The target is the cupin type-2 domain of SCO3923, an uncharacterized protein from Streptomyces coelicolor.

Target sequence: LYALDAGTTDSQKPHAQDEVYFVVSGRAAITVGMETTQVARGSVVYVPAGVAHKFHHISEDLRVLVVF

The site is a largely hydrophobic stretch of β-strands and their adjoining loops, and the binder is an 83-residue minibinder.

Starting design: SMLVVNMYDERAEEILKEFAKNRRNQKRVIRALERALRKVEKRLKRAQKKLSEGDEEMREYIEILKNAIESLSFIIKNLKKLQ

Computed backbone of the complex, before any changes:
Amino acid sequence: LYALDAGTTDSQKPHAQDEVYFVVSGRAAITVGMETTQVARGSVVYVPAGVAHKFHHISEDLRVLVVF
Amino acid sequence: SMLVVNMYDERAEEILKEFAKNRRNQKRVIRALERALRKVEKRLKRAQKKLSEGDEEMREYIEILKNAIESLSFIIKNLKKLQ
């Protein structure tokens, strides 16, 4: 599990493998490559290998399950 | 491109159908999701063993893993509908 407090920003370097994120709780924006979208409890995000991504504008403490 | 869908969103099935139509690498995405599903299933078994050994914090983790399995299964099923 991965946790980010409200008001923080988290930058991720591109990873060699595809990743799947499950938002357990919280609210935030995620940017993957050049695309930005909102995530909240129940969101599932697939990130292709080699693509940078960032959680930002975290408005509620974020808890995320990461699988790669 | 990323795939984003909320399992509580009534439009989830439509979003997955649109993703399937516009993705040239659907087979790769499905394989990645199936790999993730197998990994989550393994983590669930390990977590269940830890709970049986007295690790009460595993109760919440097990629920998270079960929800992830349901979500992955739903997504994979919908992506495969459009072969």

A short binder strand pairs with the target's backbone at V44 and Y46. The binder's second helix lies across target D18, V20 and V67, and its third covers target F22, V24 and L65. The structures and outcomes below reflect how a prediction model sees the interface, and none is a laboratory measurement.

The first design makes the edit M2Y, just ahead of the binder's strand, where methionine rests against target V32, E35, T37 and V45. It ranks better than the start and is carried forward. Tyrosine keeps only V32 and E35 as partners, but its new hydrogen bond to E35 may suit this partly polar patch. Elsewhere, binder N67 and S71 reach target F22, while binder M7 loses its contacts, so the cause may not be purely local.

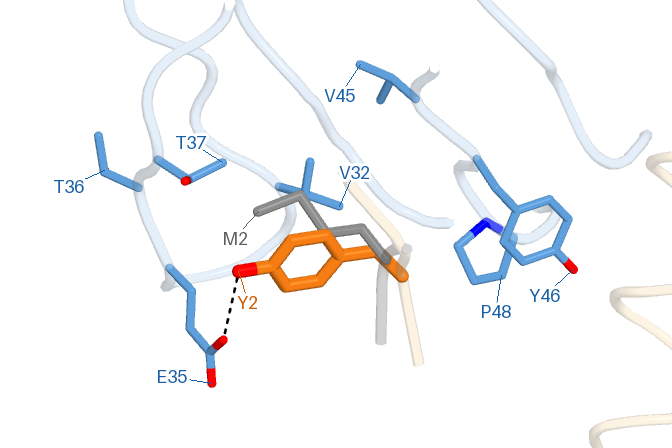
M2Y, with the old side chain in gray, the new one in orange, and target residues including V32, E35, T37 and V45 in blue. Only one of the repeated predictions is pictured each time, with dashes for its possible hydrogen bonds; the discussion ignores those that don't recur across predictions.

F74W enlarges an aromatic residue of the third helix that has no lasting contact with the target. The edit is predicted to be helpful and joins M2Y in the best design so far. Tryptophan does not engage the target either, so the contacts leave the gain unexplained.

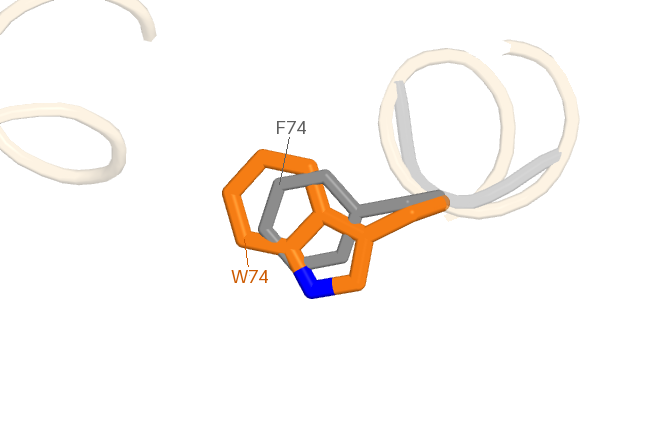
F74W, with no target residue near enough to draw.

In the binder's strand, L3F replaces a leucine whose backbone hydrogen-bonds to that of target Y46. This design ranks worse than the best so far, and leucine stays. Phenylalanine preserves the bond and leans against Y46, but binder R28 and A32 lose their contacts with that tyrosine. The added ring may compete with the second helix for room around it.

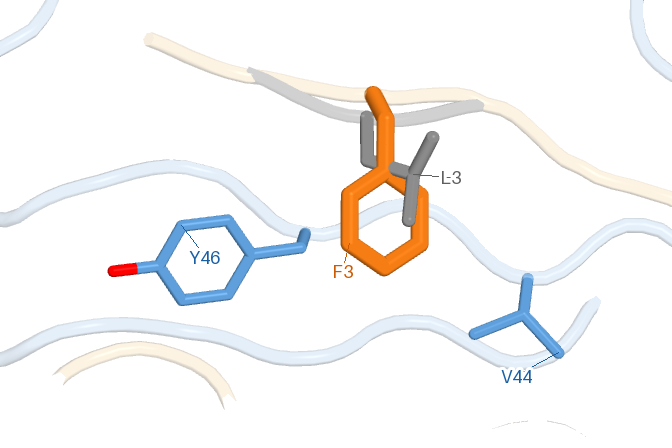
L3F beside target V44 and Y46.

V5A trims another strand residue, whose backbone pairs with target V44. The ranking is about the same, and the edit is not kept. Alanine pairs in the same way, as expected for a bond that uses only main-chain atoms.

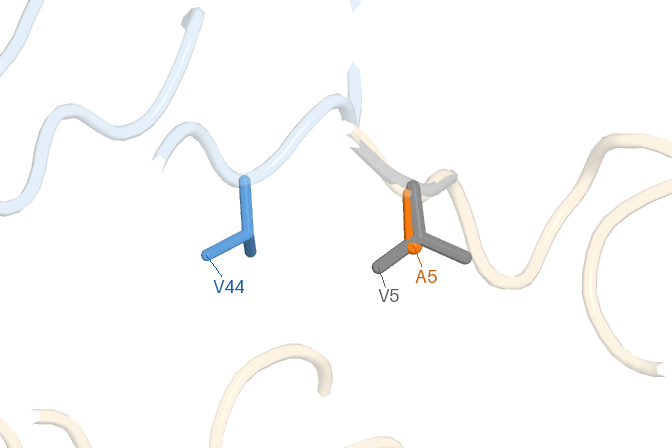
V5A beside target V44.

N6D alters the loop after the strand, where asparagine sits against target G42 and S43 and hydrogen-bonds to S43 and the backbone of R41. Predicted to be harmful, the edit is dropped. Aspartate touches only G42 and makes neither bond. It resembles asparagine in shape but is charged and lacks the amide's hydrogen-bond donor, a likely reason for the poorer fit.

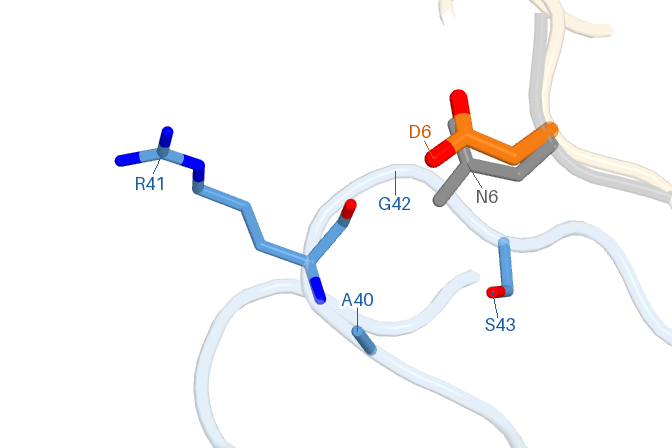
N6D with target A40, R41, G42 and S43.

V5Y puts a large aromatic side chain on the strand position that pairs with target V44. The design ranks far worse, so valine remains. The backbone bond survives and tyrosine adds contact with V44, but binder N67 and S71 leave target F22, and binder L65 leaves target L65. Since alanine is tolerated here, bulk is the probable fault, perhaps by shifting the third helix.

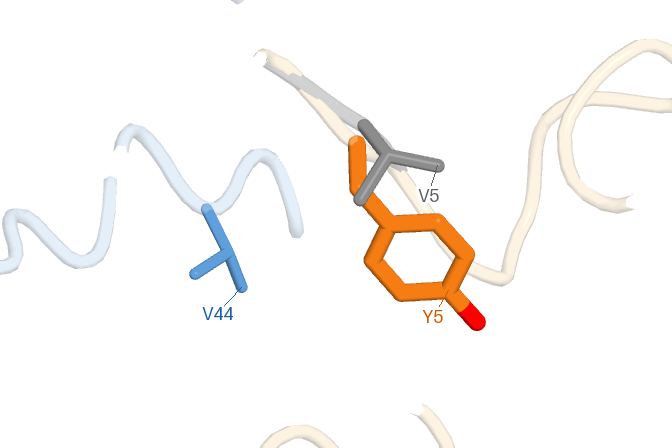
V5Y beside target V44.

On the second helix, L33M changes a leucine that lies against target V20. This edit is predicted to be harmless but brings no clear gain, and it is left out. Methionine reaches both V20 and V44 of the target, suggesting that either hydrophobic side chain fills the space adequately.

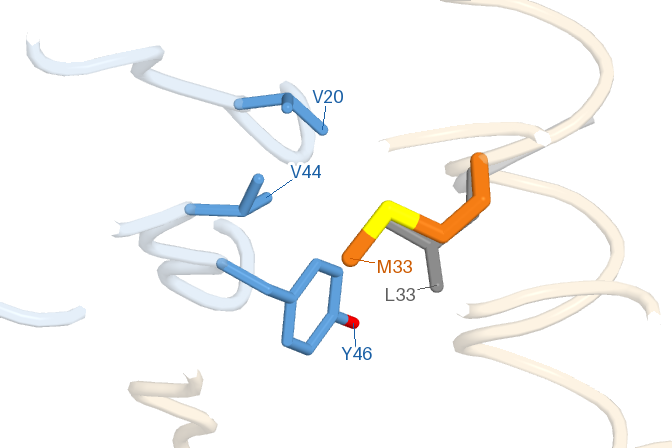
L33M among target V20, V44 and Y46.

I75V shortens a third-helix residue in contact with target V44. The result is roughly level with the best design so far, which keeps isoleucine. Valine still meets V44, so the extra methyl group appears dispensable.

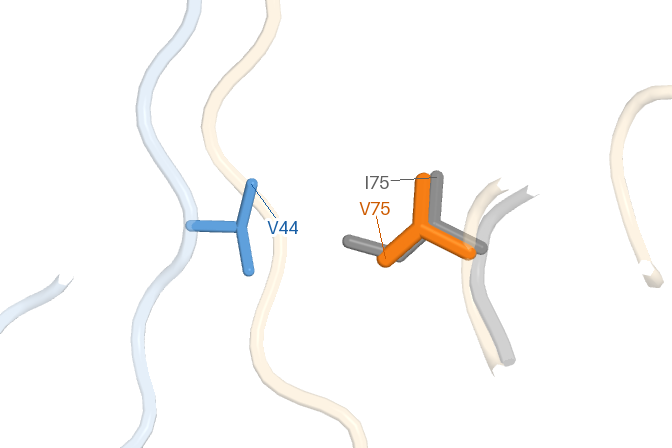
I75V next to target V44.

N6H returns to the binder asparagine that bonds to target S43 and the R41 backbone. It ranks worse and is not adopted. Histidine retains the bond to R41 and the contacts with G42 and S43, but not the hydrogen bond to S43. Aspartate loses that bond too, which suggests that it is part of asparagine's advantage.

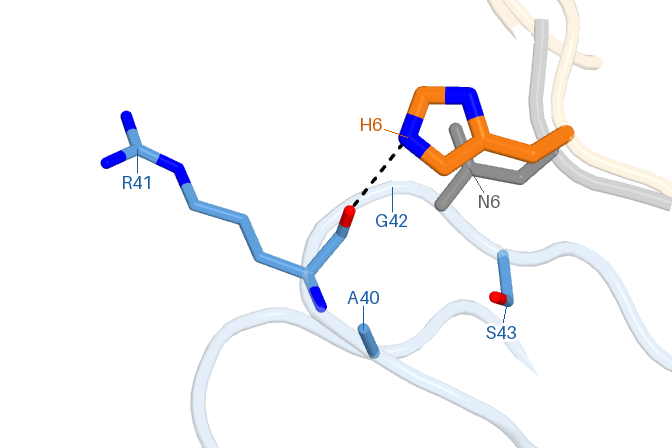
N6H with target A40, R41, G42 and S43.

K50R exchanges one positive residue for another at a second-helix position with no persistent target contact. The ranking hardly moves, and lysine is retained. Arginine also stays clear of the target, consistent with a conservative swap outside the interface.

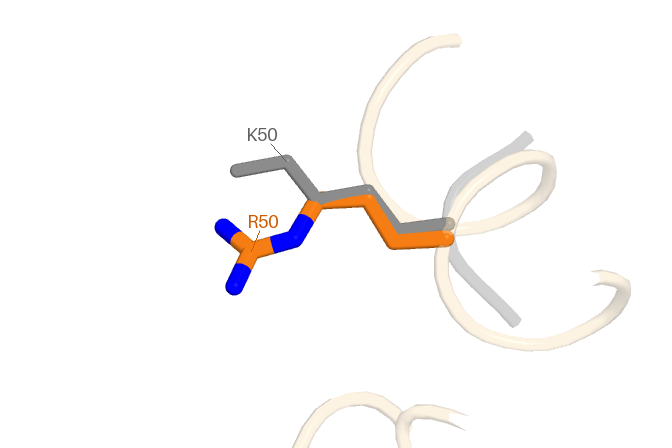
K50R, with no target residue close enough to show.

L65V edits the third-helix leucine that touches the target's own L65. The prediction finds it harmless, though it is not carried forward. The shorter valine has no regular contact with the target, so this meeting of leucines seems to contribute little by itself.

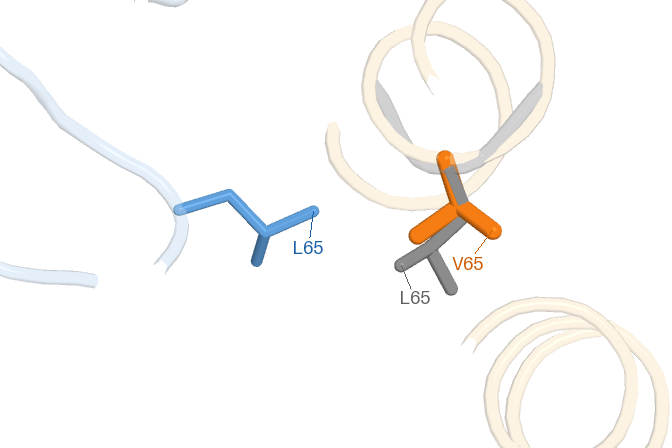
Binder edit L65V opposite target L65.

R43M removes a second-helix arginine that hydrogen-bonds to the backbone of target V66. The design ranks slightly worse, leaving arginine in place. Methionine only grazes target L65, and its side chain cannot donate a hydrogen bond, which may account for the small cost.

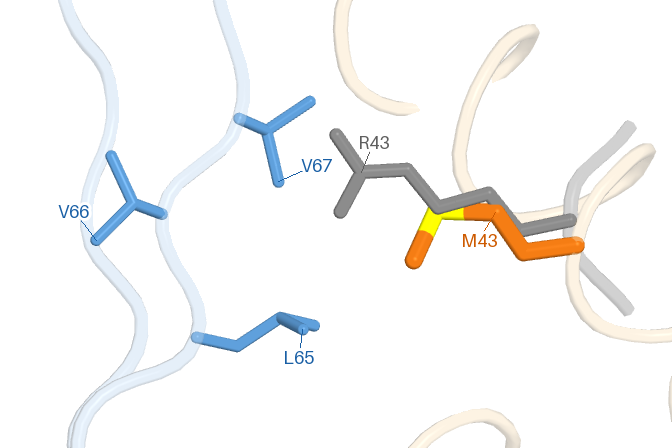
R43M near target L65, V66 and V67.

V4F enlarges the strand valine that nestles against target T37 and V45. It is predicted to be harmful and is set aside. Phenylalanine keeps those partners and spreads onto target V32 and E35, while binder Y2 takes on new neighbors and loses its hydrogen bond to E35. The two rings probably compete for the same patch.

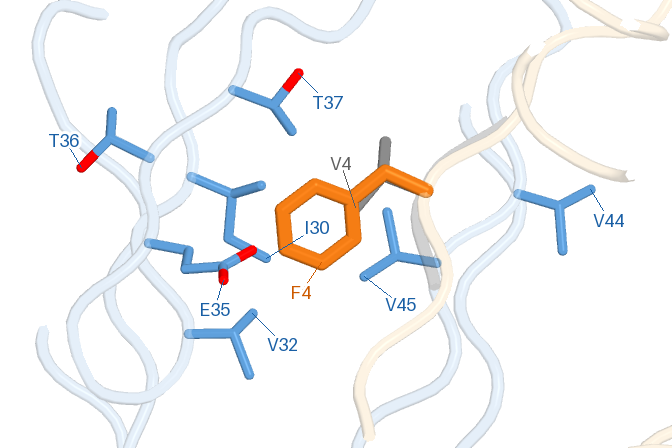
V4F among target residues including V32, E35, T37 and V45.

V29A shrinks a second-helix residue that rests on target Y46. The design ranks slightly better, and the edit is kept. Alanine still touches Y46, now joined by the side chain of binder L3 and by F19 of the first helix, although binder R28 loses its hydrogen bond there. A smaller residue may let its neighbors settle more closely around the target's ring.

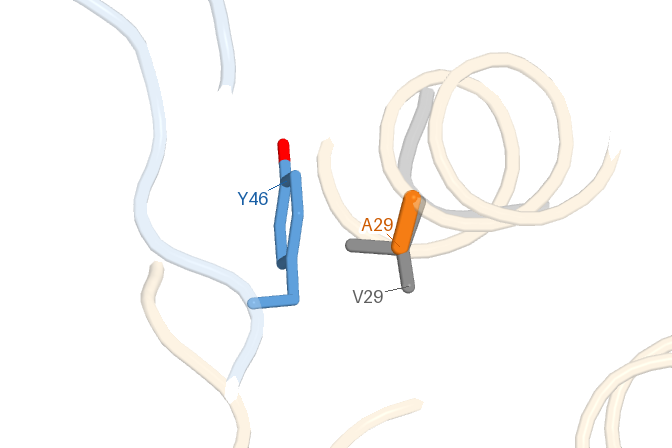
V29A beside target Y46.

The best design overall combines M2Y, V29A and F74W. It ranks far better than the start, and its interface is predicted with confidence.

Final design: SYLVVNMYDERAEEILKEFAKNRRNQKRAIRALERALRKVEKRLKRAQKKLSEGDEEMREYIEILKNAIESLSWIIKNLKKLQ

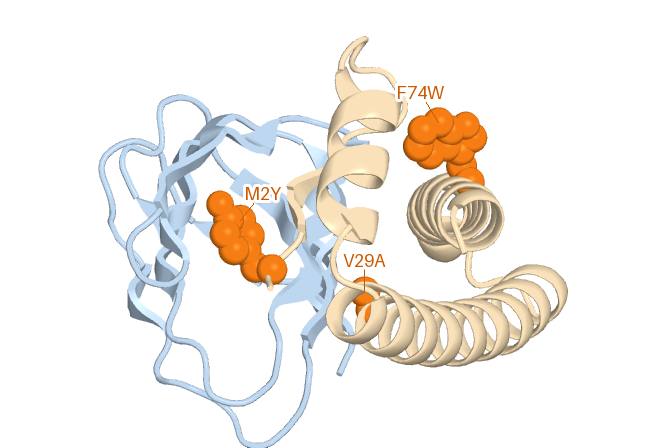
The final complex, with the target in pale blue, the binder in pale orange, and the side chains changed by M2Y, V29A and F74W as orange spheres.

Against this target, the predictions favor a binder strand whose positions 3 and 5 pair with the backbone of target Y46 and V44, flanked by hydrogen-bonding side chains: tyrosine at 2 for target E35, and asparagine at 6 for target R41 and S43. On the helices, they slightly prefer a small alanine at 29 against target Y46 and arginine at 43 for the target's V66 backbone. Hydrophobic residues at binder 33 and 75 cover target V20 and V44 and tolerate conservative swaps. Tryptophan at binder 74 is favored for reasons the contacts do not show. The modelled interface also includes salt bridges from binder R28 and E60 to target D18 and R63, and binder N67, A68 and S71 over target F22, though no edit tests these positions.

The predictions disfavor aspartate or histidine at binder position 6 and aromatic bulk at positions 3 to 5, most of all at 5. Each ring tried on that strand gains contacts of its own, yet contacts elsewhere are lost and the design ranks worse.